The target is a cyclophilin TM1367-like domain-containing protein from Chloroflexota, and the sequence shown may be just one domain of it.

Target sequence: MGETKVRFTIDQVTLEGDMNSTELAQHVLKLLPINSNIQTWGDELYFPITSCGETTDISVETVNKGDIAYWPPGNSVCLFWGPTPISEEGEIRPASPVTVIGKVEGDATMLSNVKNGKSITVDLIRDY

The binder is a 118-residue nanobody, numbered sequentially along its chain: QVQLQESGGGLVQAGGSLRLSCAASGSIFSIKLMGWYRQAPGKEREFVAAISRGGSTLYADSVKGRFTISRDNAKNTVYLQMNSLKPEDTAVYYCAVRLSSSSGKFYWGQGTQVTVSS

Modelled complex:
């Protein structure tokens, strides 16, 4: 199975993402549609999901702009568009290791205007 | 070499409040992130709250609105104000810190018991 597309909607902002083949990405896809509320932390937003079981997916200490990730301690999906409050120069560093589960298409900095507490929906996109 | 000393745990009735403190000492140059995790019997350790040096806060969804994290950078101390406590909050609470080093490692305290009775 190749990459699967999803749509994130927060207020007036919509972004598409490509979910990868990790076990965690596949878990998230099974939960769609998701309706939740975001928290922001620097140039990151995150929202809780139904708990994931154990996986063999690899965790990383830093991510890239536009990465979609799963953060186990908070049981949350994260979207990154820039540095977090603990990032050093030139890096994007989550509070603790995450698994990259996908990538936002286009310009992730469109998320810079979203506000803490806003609703988010995540929907599966069918390409025809 | 970082030492973490938690205090403030104890027994409290549901609906009550507790304030945890954790002081960090030892070979500390700068602490990027201070926070709290908890572990109930038979469960995995879970995130509770964290606060960056600049004051940006993170909360687990289950405690948001009830718990407030704060820190005193001059004293290298983090606090957790826990209000509207529920029996489900019963756990050992661990202080955790992340130094400015590029290693990304967390240093952990020994834990303090919080028990919430009905």
């Amino acid at each position: 199975m190749g990459e699967t597309k999803v749509r994130f909607t927060i207020d007036q902002v919509t972004l598409e993402g490509d979910m990868n083949s990790t076990e965690l990405a596949q878990h998230v896809l099974k939960l769609l549609p998701i309706n939740s509320n975001i928290q922001t932390w620097g140039d990151e937003l995150y929202f809780p999901i139904t708990s994931c079981g154990e996986t063999t997916d690899i965790s990383v200490e830093t991510v890239n702009k536009g990465d979609i990730a799963y953060w186990p301690p908070g049981n949350s999906v994260c979207l990154f568009w820039g540095p977090t409050p603990i990032s050093e120069e030139g890096e994007i560093r989550p509070a603790s290791p995450v698994t990259v589960i996908g990538k936002v298409e286009g310009d992730a900095t469109m998320l810079s205007n979203v506000k803490n507490g806003k609703s988010i929906t995540v929907d599966l996109i069918r390409d025809y | 070499q970082v030492q973490l000393q938690e205090s403030g745990g104890g027994l409290v009735q549901a609906g009550g409040s507790l304030r945890l403190s954790c002081a960090a000492s030892g070979s500390i140059f700068s602490i990027k992130l201070m926070g709290w995790y908890r572990q109930a019997p038979g469960k995995e350790r879970e995130f509770v709250a964290a606060i960056s040096r600049g004051g940006s806060t993170l909360y687990a969804d289950s405690v948001k609105g009830r718990f407030t994290i704060s820190r005193d950078n001059a004293k290298n101390t983090v606090y957790l104000q826990m209000n509207s406590l529920k029996p489900e909050d019963t756990a050992v609470y661990y202080c955790a810190v992340r130094l400015s080093s590029s290693s990304g490692k967390f240093y952990w305290g020994q834990g303090t018991q919080v028990t919430v009775s009905s």

The target site spans strand residues, including Gln39, Trp41, Tyr46 and Trp71, a helical Pro73, and loops bearing Glu61, Pro85, Ile86, Glu88 and Arg93 to Ser96. All structures and outcomes here are computed from models of the interface, not measured. Each variant makes one or more swaps in the best design so far, the incumbent, and is compared with it.

## Variant 1: position 100

Is p.Ser100Arg predicted to make this nanobody a weaker binder? No, a stronger one. In CDR3, serine only grazes the target's Glu88, whereas the longer, positively charged arginine forms a salt bridge with it. That pairing probably explains the gain, and the variant becomes the incumbent.

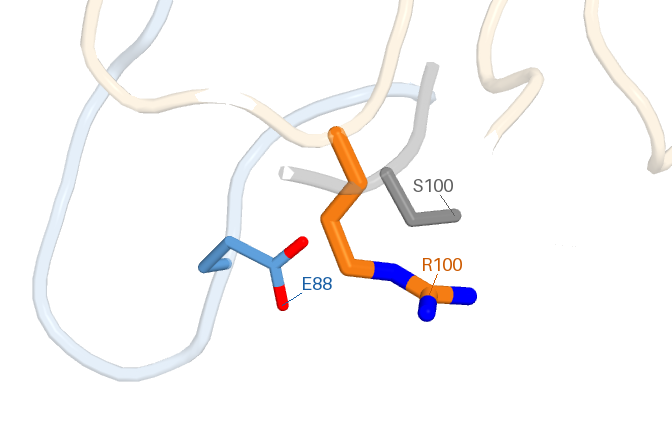
The p.Ser100Arg swap beside target Glu88, with the old side chain gray, the new one orange and target residues blue. These views use one predicted model apiece and draw its polar contacts as dashes; the discussion ignores those that don't recur across predictions.

## Variant 2: positions 56, 58, 59 and 104

Does p.Ser56Arg/p.Leu58Gly/p.Tyr59His/p.Gly104Asp leave predicted binding intact? No, it impairs it severely, and no reliable pose emerges. In the incumbent's CDR2, Ser56 rests on the target's Pro85, Leu58 lies against Trp41 and Tyr46, and the Tyr59 backbone hydrogen-bonds to Gln39 and Tyr46. Gly104 in CDR3 skims target Glu61. Removing the leucine side chain could be costly, as could placing an acid near Glu61, but the swaps cannot be separated.

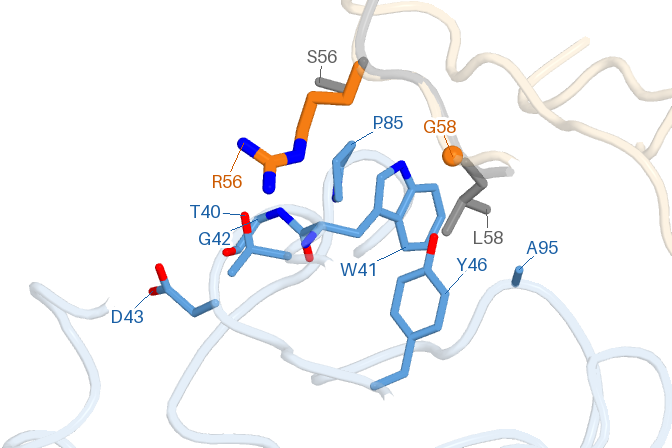
The p.Ser56Arg/p.Leu58Gly swaps laid onto the earlier pose, with target Trp41, Tyr46 and Pro85.

## Variant 3: position 98

How does predicted affinity change with p.Arg98Leu? It falls. Arg98 in CDR3 forms a salt bridge with the target's Glu61 and hydrogen-bonds to the backbone of Pro94 and Ala95. Leucine can do neither and only brushes Ile86 and Ala95. Those polar bonds seem to outweigh the arginine's closeness to the like-charged target Arg93.

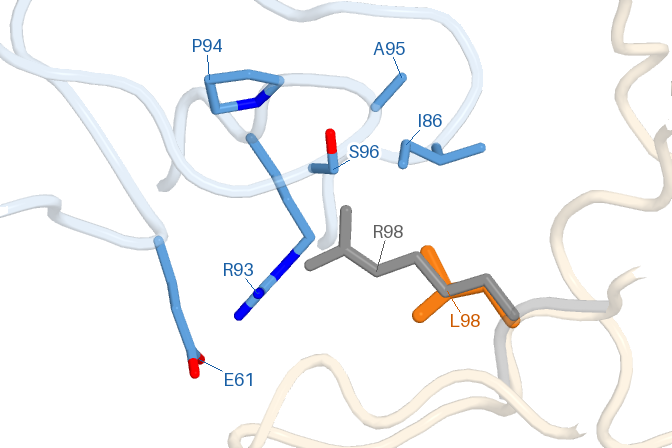
The p.Arg98Leu swap among target Glu61, Ile86, Arg93, Pro94 and Ala95.

## Variant 4: position 33

Is p.Leu33Phe expected to weaken binding? Yes, greatly. Leu33 in CDR1 nestles among the target's Trp41, Ile86 and Ala95, while the phenylalanine variant has no dependable pose. Both residues are hydrophobic, so the likely problem is fitting a larger, rigid ring into this space.

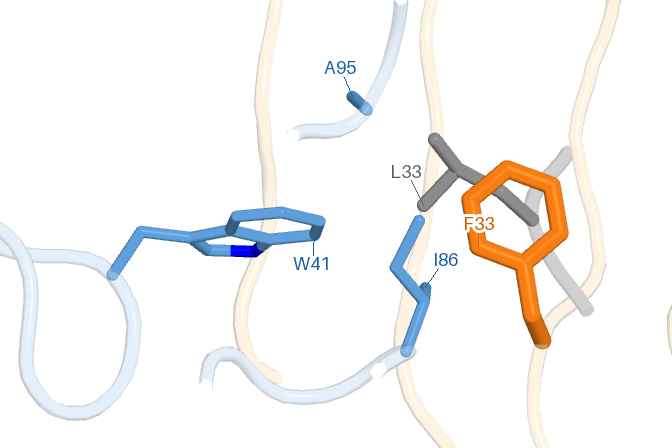
The p.Leu33Phe swap with target Trp41, Ile86 and Ala95.

## Variant 5: position 104

Does modelled binding survive p.Gly104Lys intact? No, it suffers badly. Glycine lies at the edge of the target's Glu61, so a positive charge might look attractive, yet lysine finds no lasting partner. The contacts do not explain so large a loss; perhaps CDR3 needs glycine's backbone freedom.

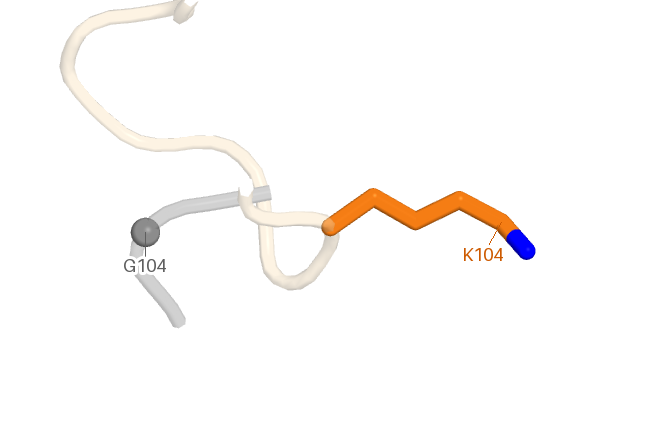
The p.Gly104Lys swap, with the old binder laid onto the new pose and no target residue close enough to draw.

## Variant 6: position 98

What happens to predicted affinity with p.Arg98Tyr? It drops. Tyrosine packs against the target's Ile86 but gives up the Glu61 salt bridge and the hydrogen bonds to Pro94 and Ala95. As with leucine, nonpolar contact appears to be a poor substitute for arginine's polar bonds.

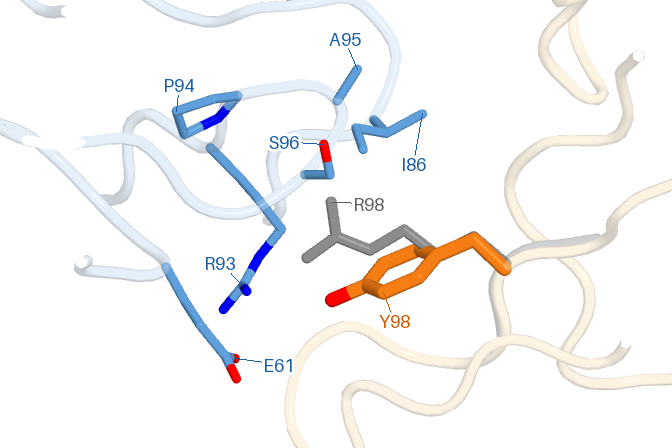
The p.Arg98Tyr swap among target Glu61, Ile86, Arg93, Pro94 and Ala95.

## Variant 7: position 57

Does p.Thr57Ala make for a weaker binder in the model? No, a stronger one. Either residue makes only glancing contact with the target's Trp41, but with alanine the backbone of neighbouring binder Ser56 gains a hydrogen bond to that tryptophan. A smaller side chain may let CDR2 settle more favorably. This variant is the new incumbent.

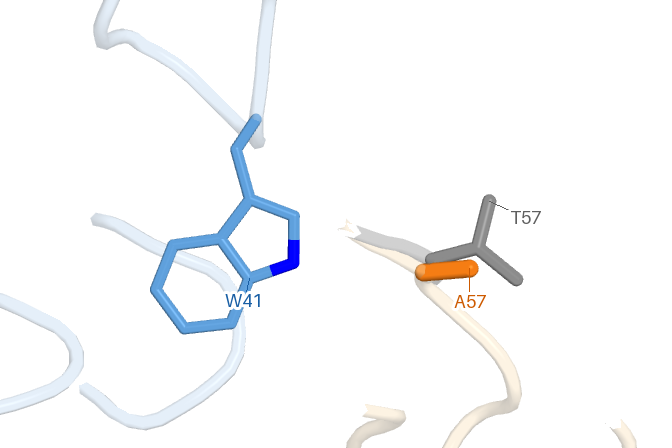
The p.Thr57Ala swap next to target Trp41.

## Variant 8: positions 32, 56, 103 and 106

Does p.Lys32Leu/p.Ser56Asp/p.Ser103Gly/p.Phe106Leu leave predicted binding intact? Yes, and it improves it. In CDR1, Leu32 keeps lysine's packing on the target's Ile86. It loses a hydrogen bond to that residue's backbone and a salt bridge to Glu88, but also removes a positive charge near Arg93. Asp56 retains serine's contacts with target Trp41 and Pro85. In CDR3, Gly103 skims target Glu61 as serine did, and Leu106 gives up phenylalanine's contact with Ser96.

Relief of charge repulsion may help, though this variant alone cannot credit any one swap. All four pass into the new incumbent.

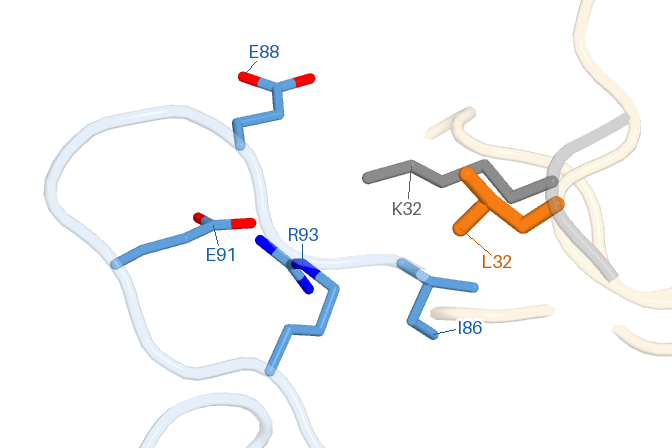
The p.Lys32Leu swap with target Ile86, Glu88, Glu91 and Arg93.

## Variant 9: positions 33, 52, 56 and 100

How does predicted affinity respond to p.Leu33Ile/p.Ser52Thr/p.Asp56Gly/p.Arg100Ser? It falls steeply, leaving no trustworthy pose. The swaps reshape the side chain lying among the target's Trp41, Ile86 and Ala95, enlarge a CDR2 serine that grazes Pro85 and Ile86, remove the aspartate resting on Pro85, and take away the arginine paired with Glu88. The last undoes an earlier gain, but any of the four could contribute.

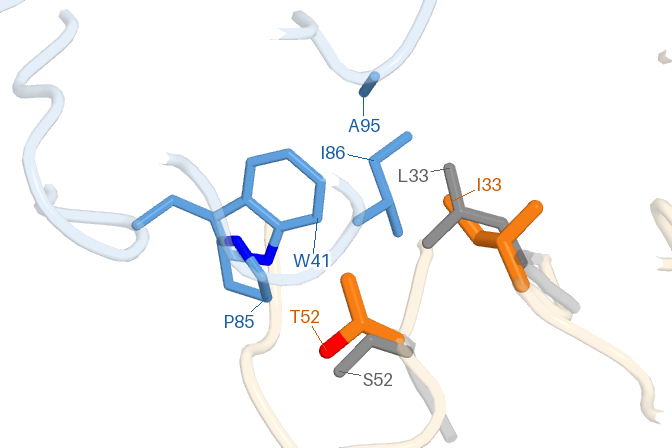
The p.Leu33Ile/p.Ser52Thr swaps laid onto the earlier pose, with target Trp41, Pro85, Ile86 and Ala95.

## Variant 10: position 57

Is the nanobody predicted to bind more weakly with p.Ala57Val? Yes, more weakly. Valine, like alanine, scarcely meets the target's Trp41, so the contacts offer no explanation. Valine and threonine both branch close to the backbone and both trail alanine, suggesting that this position favors a small, unbranched residue.

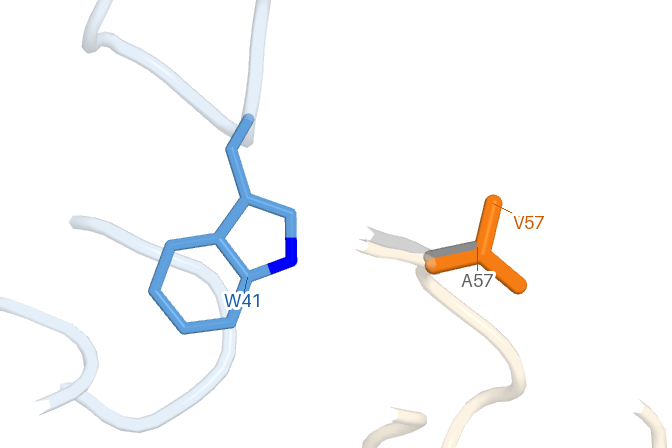
The p.Ala57Val swap next to target Trp41.

## Variant 11: position 58

Does p.Leu58Trp preserve computed binding? No, it impairs it heavily, and the pose becomes uncertain. Leu58 sits against three target aromatics, Trp41, Tyr46 and Trp71. Another ring might seem a natural partner, but tryptophan is probably too bulky for a space that leucine already fills.

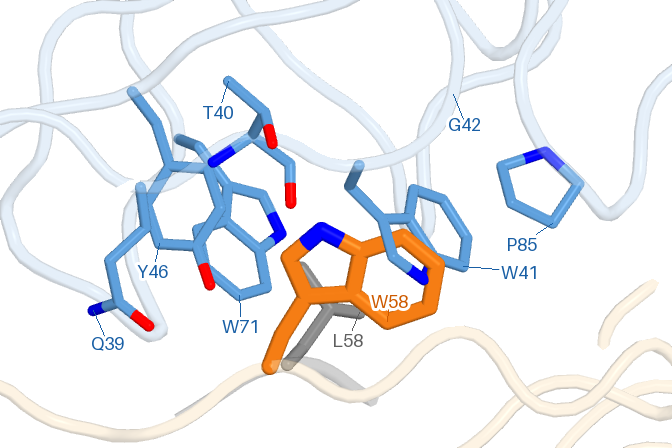
The p.Leu58Trp swap laid onto the earlier pose, with target Trp41, Tyr46 and Trp71.

## Variant 12: positions 32, 56, 57 and 59

Where does predicted affinity go with p.Leu32Phe/p.Asp56Ile/p.Ala57Tyr/p.Tyr59Ser? Sharply down, with no convincing pose. The replaced residues contact the target's Ile86 from CDR1 and its Pro85, Trp41, Gln39 and Tyr46 from CDR2. Tyrosine at 57 runs against the apparent preference for a small residue, although the other swaps may share the blame.

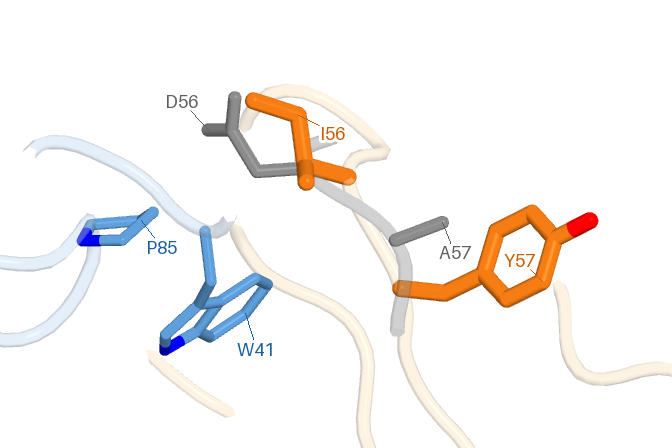
The p.Asp56Ile/p.Ala57Tyr swaps with target Trp41 and Pro85.

## Variant 13: positions 33, 56, 58 and 104

Is p.Leu33Asn/p.Asp56Glu/p.Leu58Val/p.Gly104Arg expected to give a weaker binder? Yes, much weaker. The pose shifts, and polar Asn33 keeps only the target's Ile86 from leucine's three partners. Glu56 stays on Pro85 but loses the backbone hydrogen bond to Trp41, shorter Val58 no longer reaches Tyr46, and binder Tyr59 loses both backbone hydrogen bonds.

New contacts appear, including Arg104 against target Glu61, and binder Leu32 moves from Ile86 to Glu88. These apparently cannot make up for the disruption around the aromatic patch.

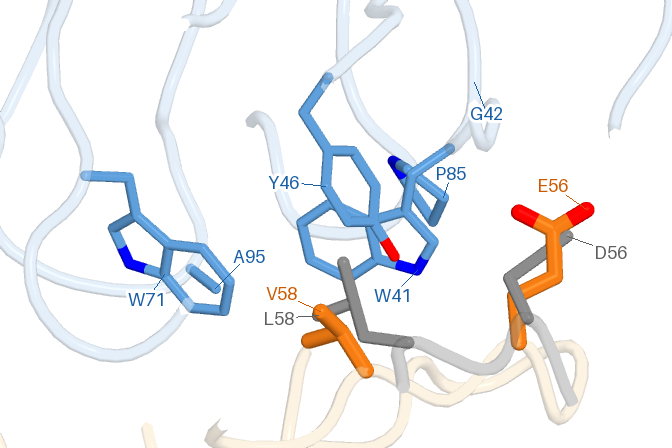
The p.Leu58Val/p.Asp56Glu swaps with target Trp41, Tyr46, Trp71 and Pro85.

## Variant 14: position 56

Does p.Asp56Ser leave modelled binding intact? No, it impairs it severely. The backbone hydrogen bond to the target's Trp41 remains, but the packing on Pro85 disappears. Aspartate therefore matters in this incumbent. Serine did reach Pro85 in earlier designs, so the effect may depend on the surrounding swaps, and one lost contact hardly explains its size.

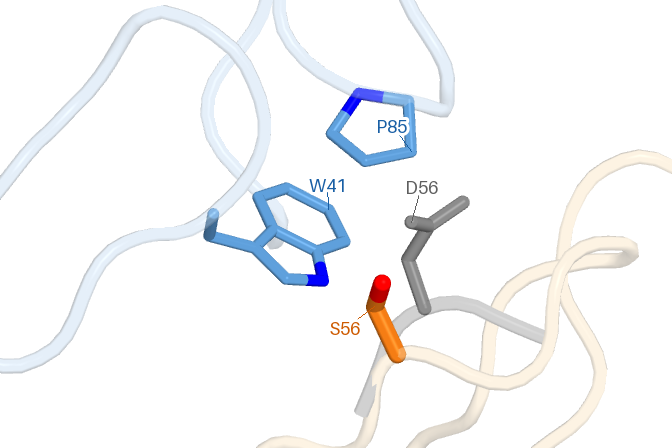
The p.Asp56Ser swap with target Trp41 and Pro85.

## Variant 15: positions 30, 32, 56 and 58

What does p.Ser30Arg/p.Leu32Lys/p.Asp56Gly/p.Leu58Ile do to predicted affinity? It lowers it greatly. Position 30 in CDR1 has no consistent target contact before or after. Lys32 trades packing on the target's Ile86 for a hydrogen bond to the Ser87 backbone, while Gly56 loses Pro85 and the hydrogen bond to Trp41. Ile58 keeps all three aromatic partners and adds Ala95.

The pose also shifts. The binder gains contacts with target Pro73, but its Leu33 leaves Trp41 and Ala95, and its Tyr59 loses the bond to Gln39. Again, new contacts seem unable to replace the old arrangement.

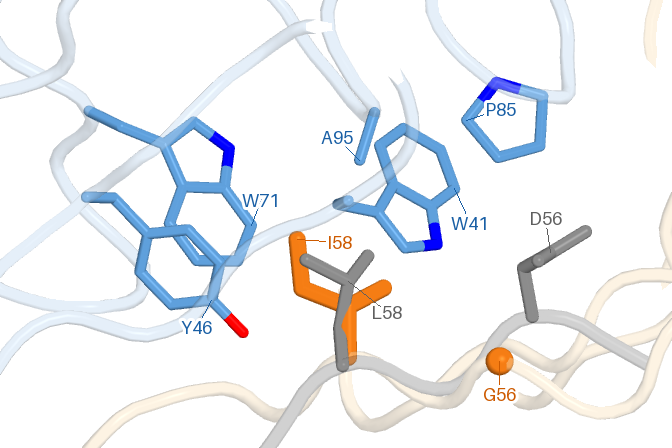
The p.Leu58Ile/p.Asp56Gly swaps with target Trp41, Tyr46, Trp71, Pro85 and Ala95.

## Variant 16: position 32

Is p.Leu32Ile predicted to weaken binding? No, binding is essentially unchanged. Isoleucine packs against the target's Ile86 just as leucine does, suggesting that this contact tolerates either shape. With no clear gain, the incumbent keeps Leu32.

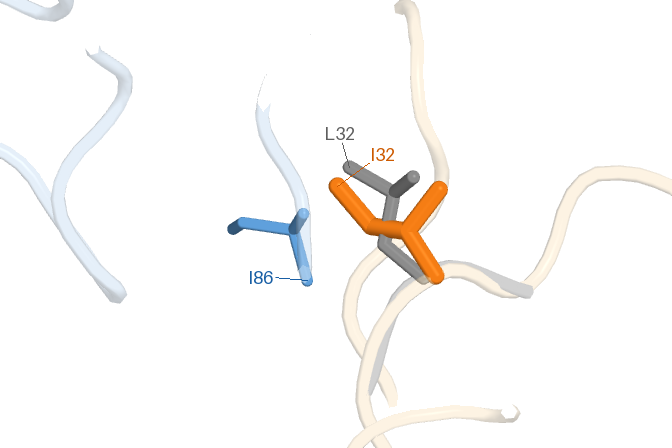
The p.Leu32Ile swap beside target Ile86.

## Variant 17: position 104

Does p.Gly104Arg leave predicted binding intact? No, it impairs it. Where glycine skims the target's Glu61, arginine instead hydrogen-bonds to target Ser59, including its backbone, and packs on Pro97. These added contacts do not explain a loss. Since lysine also falls short here, glycine's small size or flexibility may be what counts.

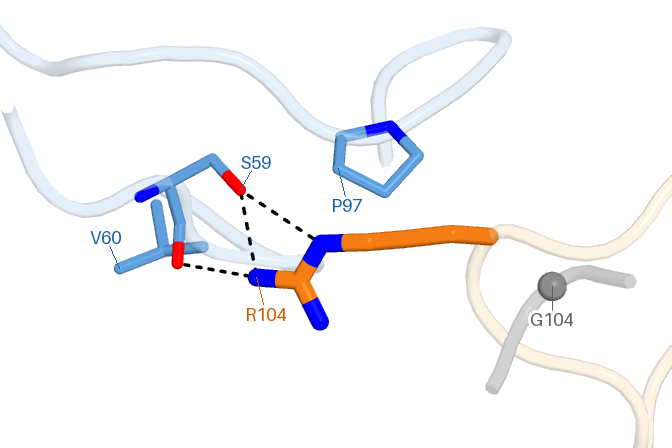
The p.Gly104Arg swap, with the old binder laid onto the new pose, near target Ser59, Val60 and Pro97.

## The best design and what the target favors

The best design overall is variant 8, which carries p.Lys32Leu/p.Ser56Asp/p.Thr57Ala/p.Ser100Arg/p.Ser103Gly/p.Phe106Leu relative to the start. It is predicted to bind far better than the starting nanobody, with a confidently modelled interface.

Final sequence: QVQLQESGGGLVQAGGSLRLSCAASGSIFSILLMGWYRQAPGKEREFVAAISRGGDALYADSVKGRFTISRDNAKNTVYLQMNSLKPEDTAVYYCAVRLRSSGGKLYWGQGTQVTVSS

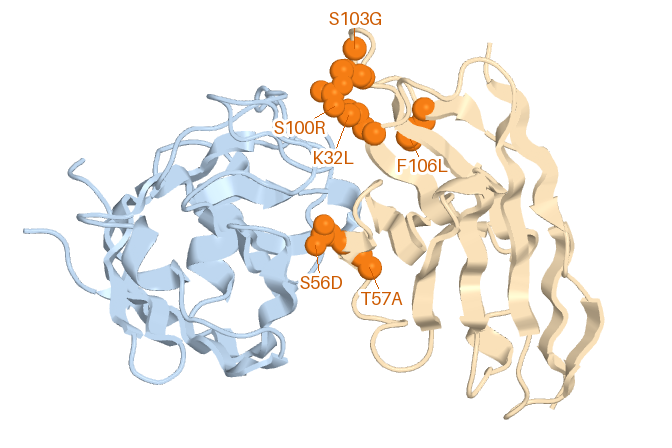
The whole final complex, with the target pale blue, the binder pale orange and side chains that differ from the start as orange spheres.

The predictions favor medium-sized aliphatic side chains on the target's hydrophobic surface: binder Leu33 among Trp41, Ile86 and Ala95, Leu58 against Trp41, Tyr46 and Trp71, and leucine or isoleucine at 32 against Ile86. In CDR2 they favor Asp56 beside target Pro85 and a small alanine at 57, with backbone hydrogen bonds running from binder positions 56 and 59 to the target's strands.

In CDR3 they favor two arginines, Arg98 bonding to the backbone of target Pro94 and Ala95, and Arg100 pairing with Glu88. The binder's framework adds Phe47 on target Trp71 and Pro73, Asp61 on Pro48, and Lys64 at Ile38 and Gln39, though no variant tests these.

The predictions argue against larger rings at binder positions 33 and 58, threonine or valine at 57, a return to serine at 56, leucine or tyrosine at 98, and long positive side chains in place of Gly104.